User: The target is a GNAT family protein from Actinomycetes: MTSARGGGLATRAVRTVADHAFREGLFRLELGHRVNNPASCGVATRAGFLPEGIERQKLAYGADRFDVELHARLATDPVPDGDLLLPIR

The starting nanobody, numbered sequentially along its chain, is: QVQLVESGGGLVQPGGSLRLSCAASRSLSEFSTLGWYRQAPGKERESVASHVLPFLKAYADSVKGRFTISRDNAKNTVYLQMNSLKPEDTAVYYCTTKDRETGETSWGQGTQVTVSS

Folding the sequences together gives this model.
Amino acid sequence: MTSARGGGLATRAVRTVADHAFREGLFRLELGHRVNNPASCGVATRAGFLPEGIERQKLAYGADRFDVELHARLATDPVPDGDLLLPIR
Amino acid sequence: QVQLVESGGGLVQPGGSLRLSCAASRSLSEFSTLGWYRQAPGKERESVASHVLPFLKAYADSVKGRFTISRDNAKNTVYLQMNSLKPEDTAVYYCTTKDRETGETSWGQGTQVTVSS
């Protein structure tokens, strides 16, 4: 079962923001999401981000804490296939 | 109209640390981009770090591993933690925001950071 339908627009948005950030001279982009979130993991992966590990208990909601999976993309990394850019306002 | 007030700058020795703060007059949720720029004497202003949307951070190569952008939504404040400071980090640091609805960019007045022996 695929859950990519909503992820396509989010992927394009992240790719567009990444392109803008690199053109502005930024080098390292970081994207984090709660662990066990395959939709967000898919967006990061399709936007060319690579996993770099788990940040333990980084996110807090009230008394609960959650691990965050960190992804990163560098200006020197390959551009993802399907270079779909959206205007960002 | 948003007011941005930077603080936390100062004189520090090489290898030292500073934390810059930027208090916004409105909720940070109203902005698509929260950023820090700097301008050194005689140089062009450059982007240092950005917090784009709630989940994405970006950094210049010159500050990688040394600077961290963060936010406290309850206090409407953006931070730049600067570690392992070098003389070349000497600059006026500006906080910026980009309005989520209008796309307009706002700038603070800047705070001076000087790294010298």
């Amino acid at each position: 079962m695929t859950s990519a339908r909503g992820g396509g627009l989010a992927t394009r948005a992240v790719r567009t923001v990444a392109d803008h950030a690199f053109r502005e001279g930024l080098f390292r982009l970081e994207l984090g999401h709660r662990v066990n979130n395959p939709a967000s993991c898919g967006v990061a992966t399709r936007a060319g981000f690579l996993p770099e590990g788990i940040e333990r208990q980084k996110l807090a909601y009230g008394a609960d804490r959650f691990d965050v999976e960190l992804h990163a993309r560098l200006a020197t990394d390959p551009v993802p296939d399907g270079d779909l850019l959206l205007p960002i306002r | 109209q948003v007011q941005l007030v930077e603080s936390g700058g100062g004189l520090v020795q090489p290898g030292g640390s500073l934390r810059l703060s930027c208090a916004a007059s409105r909720s940070l949720s109203e902005f698509s981009t929260l950023g820090w720029y700097r301008q050194a004497p005689g140089k062009e202003r450059e982007s240092v770090a950005s917090h784009v949307l709630p989940f994405l951070k970006a950094y210049a190569d010159s500050v990688k591993g040394r600077f961290t952008i963060s936010r406290d939504n309850a206090k409407n404040t953006v931070y730049l933690q600067m570690n392992s400071l070098k003389p070349e980090d000497t600059a006026v640091y500006y906080c910026t925001t980009k309005d989520r609805e209008t796309g307009e960019t706002s700038w603070g007045q800047g705070t001076q950071v000087t790294v010298s022996s």

Reply: All structures and binding effects here are predictions, not measurements, and may be mistaken.

User: What does Y59M do in the nanobody's CDR2?

Reply: It is predicted to bind far worse. Y59 forms backbone hydrogen bonds with F27 and R28 on a target strand and rests against the target's E30. With methionine, no reliable binding arrangement emerges. Backbone bonds need no particular side chain, so tyrosine itself may help hold this segment in place.

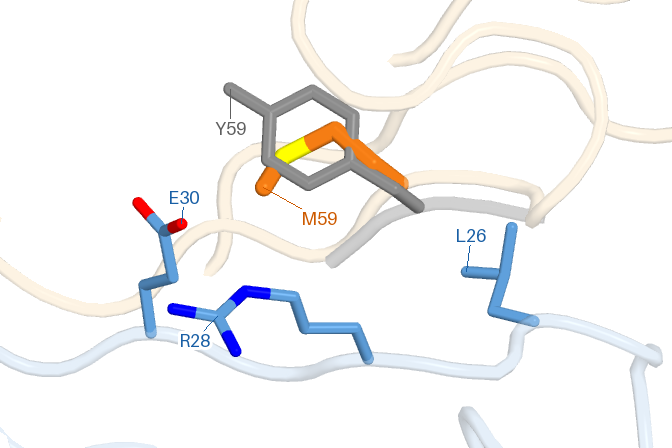
Y59M near the target's L26, R28 and E30, with the old side chain gray, the new one orange and target residues blue. Here and below, any dashes link polar atoms that lie close in one sampled model; the text follows the consensus of the predictions, so the two can differ.

User: What about L56A/Y59R, both in CDR2?

Reply: This variant also ranks far worse than the baseline, still the starting design. Alanine shortens a side chain that touches V17 on the target's helix, and arginine removes the ring beside E30. The complex cannot be modelled with confidence, and either replacement could be responsible.

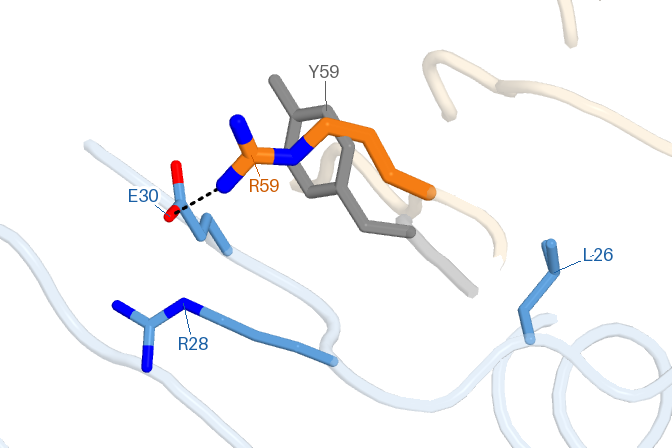
Y59R with the target's L26, R28 and E30.

User: And Y59R alone?

Reply: It ranks far worse, again without a dependable docked structure, so the loss does not require L56A. Arginine might seem a natural partner for the target's acidic E30, but like methionine, it apparently cannot stand in for tyrosine.

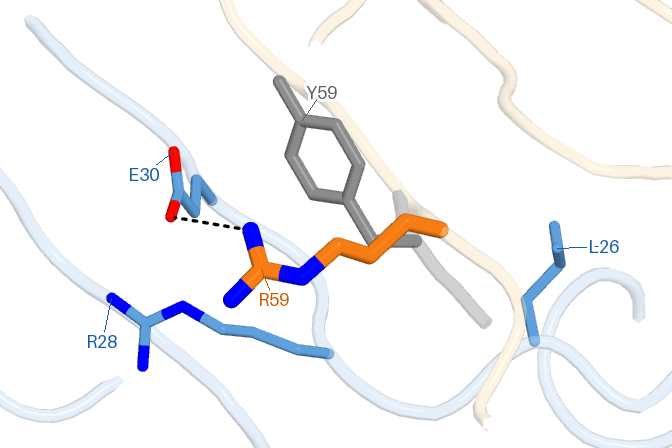
Y59R on its own, beside target residues L26, R28 and E30.

User: How does L56I/A58G fare in CDR2?

Reply: The variant is predicted to bind better and becomes the baseline. Where L56 touched the target's V17, I56 meets V14, L31 and F49, and the nanobody's L53 takes over at V17. A58 lay against the target's L26 and L29, while G58 only grazes those residues and R28. Branched isoleucine may suit the hydrophobic patch, and glycine may let the strands sit more comfortably together, but their contributions cannot be separated here.

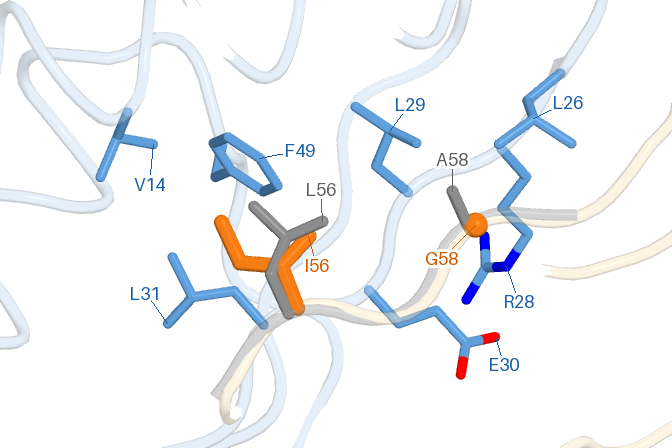
L56I/A58G among the target's V14, L26, R28, L29, E30, L31 and F49.

User: What happens with L53H, also in CDR2?

Reply: It ranks about the same, and the baseline stays. The more polar histidine only brushes the target's V17, where leucine made firm contact, and the nanobody's F55 loses the target's V14 and L31. Those contacts seem to contribute little.

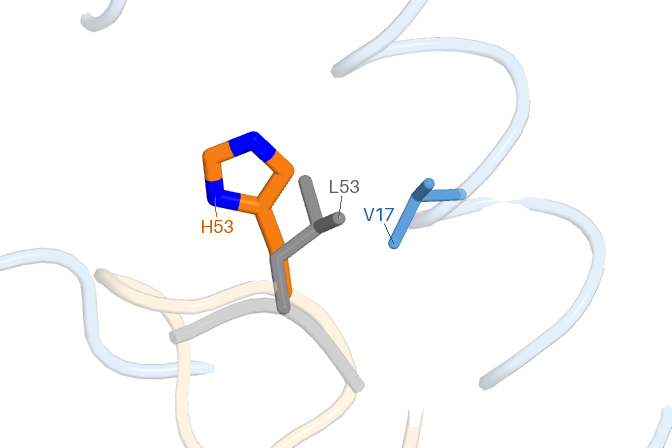
L53H next to the target's V17.

User: What about F55Q in the same loop?

Reply: Predicted binding is essentially unchanged. F55 touches the target's V14 and L31, whereas glutamine keeps only L31. Meanwhile the nanobody's I56 replaces L53 against the target's V17. An aromatic ring appears optional at 55, though the replacement is not kept.

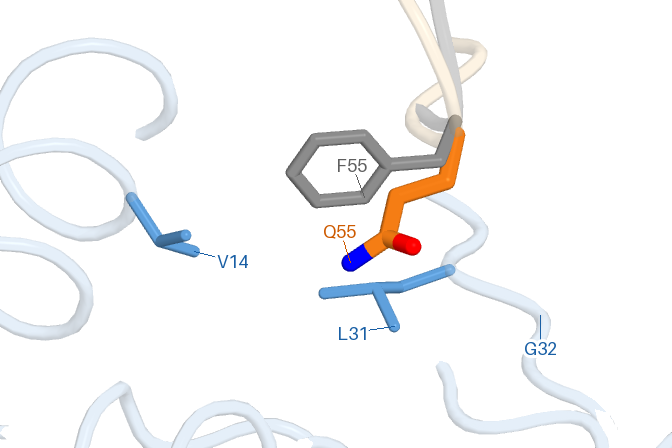
F55Q with target residues V14, L31 and G32.

User: What does I56L/E101R do?

Reply: It ranks worse than the baseline. Back as leucine, residue 56 keeps the target's F49 but trades V14 and L31 for V17, which the nanobody's L53 lets go. Framework residue K64 gains contact with the target's F27. Position 101, in CDR3, has no lasting target contact with either charge. That suggests isoleucine's fit matters, although this pair alone cannot establish it.

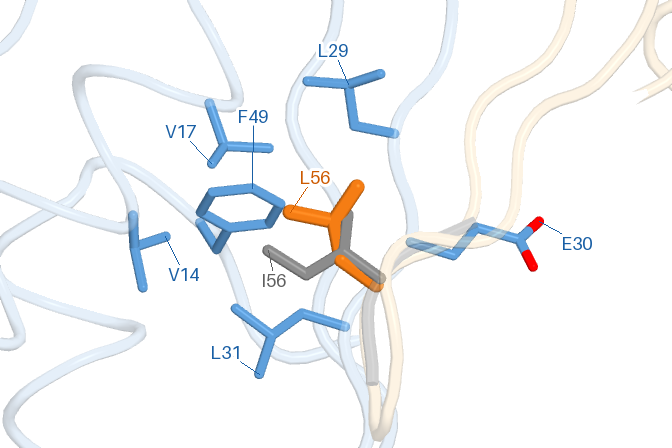
I56L surrounded by the target's V14, V17, L29, E30, L31 and F49.

User: And L53I/K57Y, both in CDR2?

Reply: The ranking hardly moves, so neither is carried forward. I53 loses leucine's contact with the target's V17, which I56 picks up, and F55 slips away from the target's V14. Y57 keeps the hydrogen bond that lysine made with the target's E30. That bond joins the two backbones, which probably explains why such a different side chain is tolerated.

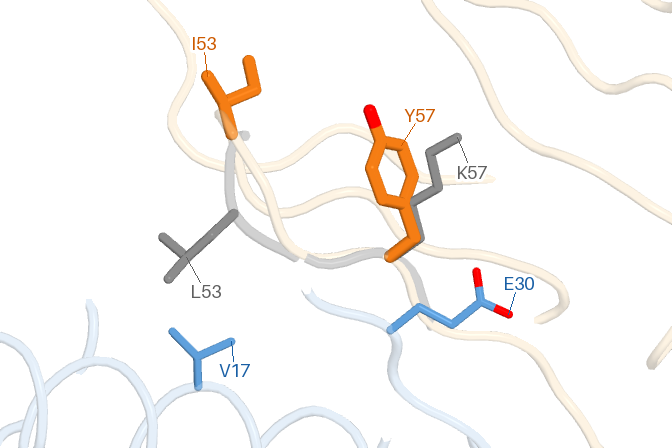
L53I/K57Y with the target's V17 and E30.

User: How about V52Y in CDR2?

Reply: This replacement is predicted to bind better, and it joins L56I/A58G in the baseline. Valine reached only the target's V17. Tyrosine spans V17, H20 and A21 on the helix, plus L26 in the following loop. The nanobody's I56 also gains V17, and K64 gains the target's F27. The broad ring probably covers a largely hydrophobic surface that valine was too small to fill.

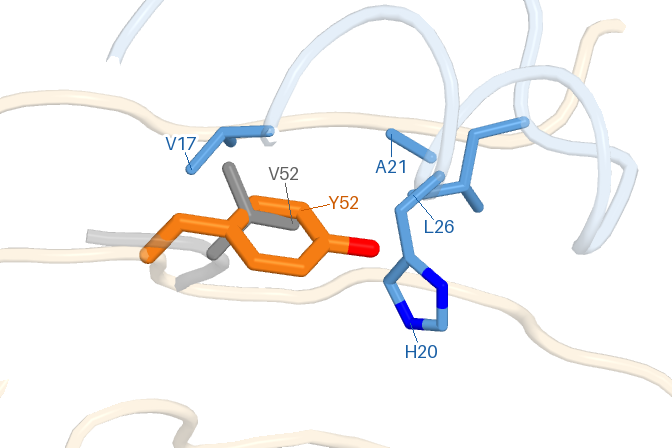
V52Y beside target residues V17, H20, A21 and L26.

User: What does K57T do?

Reply: It ranks level with the new baseline and is not kept. Threonine preserves the backbone bond to the target's E30, so lysine's length and positive charge seem unnecessary.

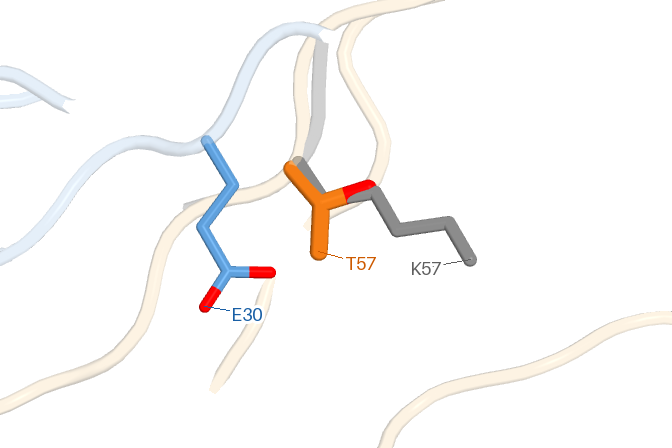
K57T alongside the target's E30.

User: And K57R?

Reply: Again, predicted binding is about the same. The backbone bond to the target's E30 persists. Arginine comes close to the target's K58, another positive charge, but with no evident penalty.

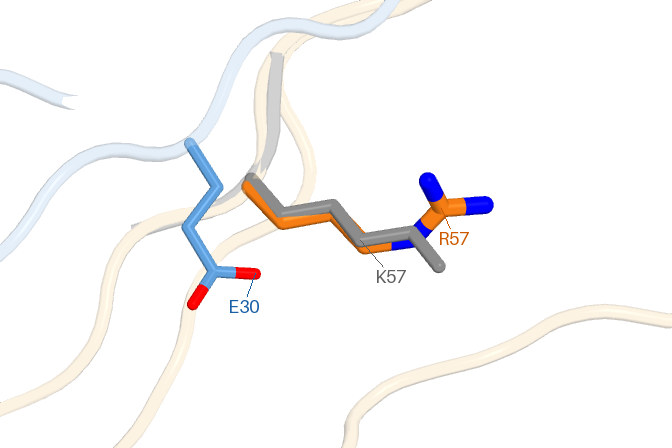
K57R alongside the target's E30.

User: What about G58S/Y59F?

Reply: The pair is predicted to bind far worse. Serine presses against the target's L26 and L29, which glycine only skimmed. F59 keeps the backbone bonds to the target's F27 and R28 and the contact with E30. Elsewhere, Y52 loses the target's L26, and K64 loses F27. Serine may crowd a tight spot, or tyrosine's hydroxyl may matter in a way the contacts do not show. Neither replacement appears alone, so the cause remains open.

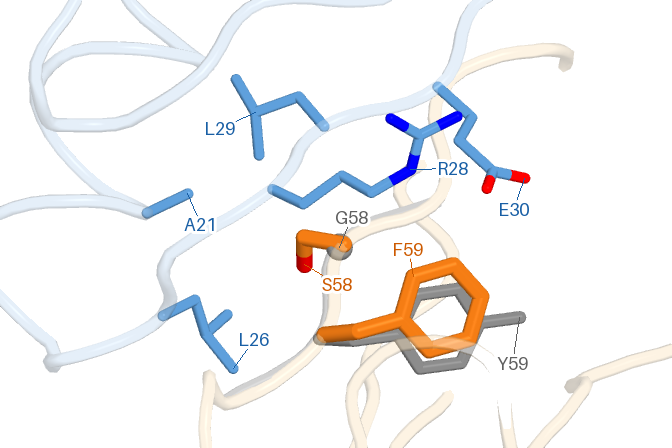
G58S/Y59F among the target's A21, L26, R28, L29 and E30.

User: How does T33I/K57T fare?

Reply: It ranks alongside the baseline, which stays. In CDR1, T33 has no consistent target contact, and isoleucine only just reaches the target's H20, probably too lightly to matter. T57 again holds the backbone bond to the target's E30.

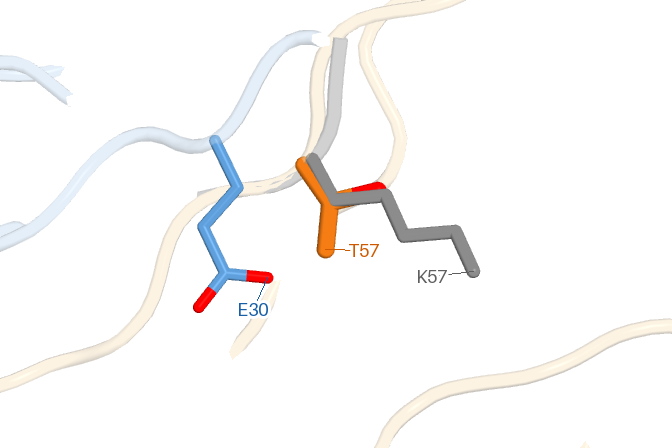
K57T with target residue E30.

User: What happens with F55A?

Reply: There is little change in predicted binding, and F55 is retained. In this baseline, the ring leans on the target's L31, while alanine makes only glancing contact with E30, L31 and G32. Together with F55Q, this suggests that position 55 carries little of the interface.

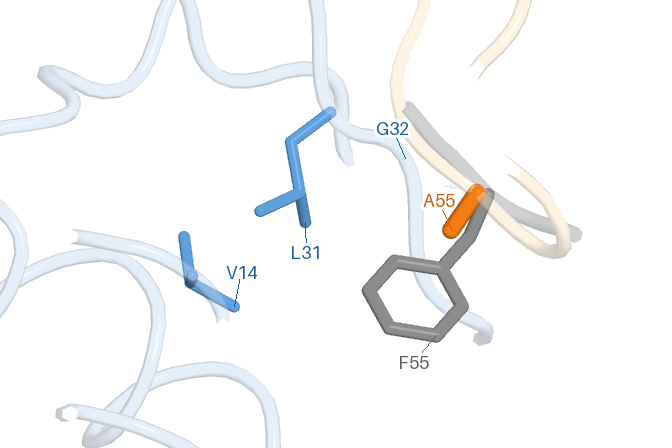
F55A near the target's V14, L31 and G32.

User: And K57T/E101R?

Reply: The variant ranks about the same and is not adopted. The backbone bond from residue 57 to the target's E30 remains, R101 finds no stable partner on the target, and K64 loses the target's F27. Since K57T alone is neutral, E101R looks neutral too. That points to I56L as the likelier cause of the drop with I56L/E101R, though the baseline differed there.

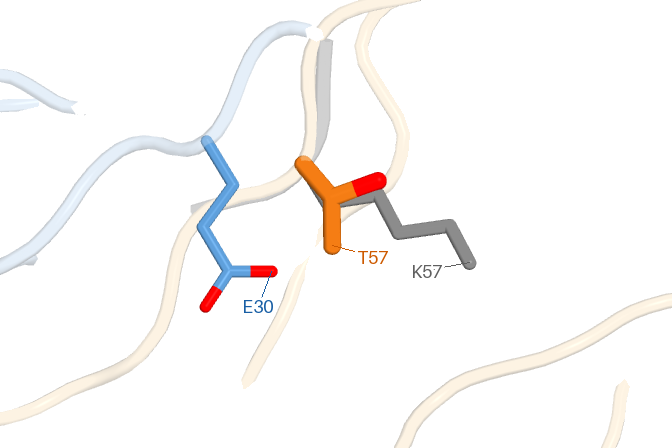
K57T next to the target's E30.

User: What does F55I/G58D do?

Reply: It ranks far worse, with no trustworthy model of the complex. In the baseline, F55 touches the target's L31 and G58 sits just off L26, R28 and L29. Position 55 tolerates glutamine and alanine, so aspartate is the stronger suspect: it would put bulk and charge beside the target's leucines. An effect of isoleucine cannot be excluded, however.

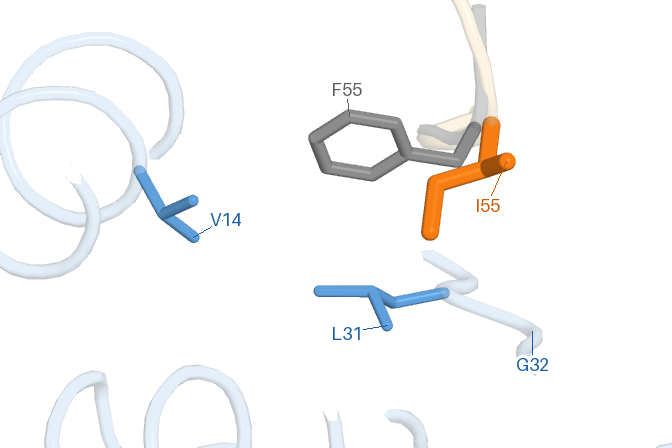
F55I laid onto the earlier design's pose, with the target's V14, L31 and G32.

User: Which design is best overall?

Reply: The baseline carrying V52Y/L56I/A58G is predicted to bind far better than the starting design, with moderate confidence in its modelled interface. Its sequence is: QVQLVESGGGLVQPGGSLRLSCAASRSLSEFSTLGWYRQAPGKERESVASHYLPFIKGYADSVKGRFTISRDNAKNTVYLQMNSLKPEDTAVYYCTTKDRETGETSWGQGTQVTVSS

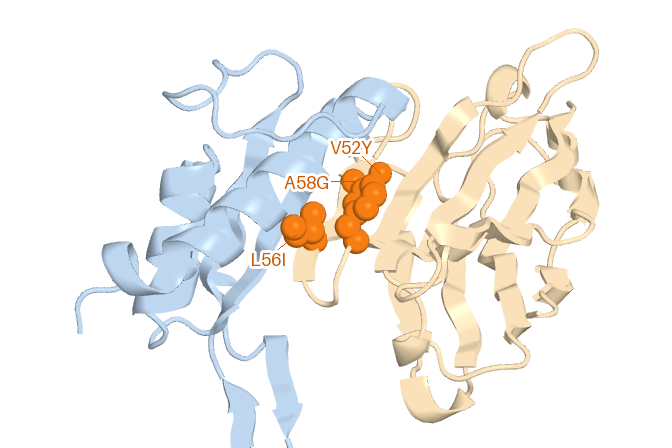
The whole final complex, with the target pale blue, the nanobody pale orange and side chains that differ from the start as orange spheres.

User: What does this target want from a binder?

Reply: The predictions favor a CDR2 that pairs with the target's strand, through backbone bonds from binder position 57 to E30 and from 59 to F27 and R28, while covering the neighboring hydrophobic surface. They favor a broad aromatic such as tyrosine at 52, against the target's V17, H20, A21 and L26, and isoleucine at 56, against V14, V17 and L31. Glycine at 58 and tyrosine at 59 complete the preferred combination, although glycine's own benefit is not isolated. In the framework, Y37 hydrogen-bonds to the target's E24, and D61 and K64 touch F27, but no replacement tests these positions.

Binder positions 53, 55 and 57 accept varied side chains, and the replacements at 33 and 101 bring no apparent gain. The predictions argue against replacing Y59, particularly with methionine or arginine, and more tentatively against leucine at 56 or serine or aspartate at 58.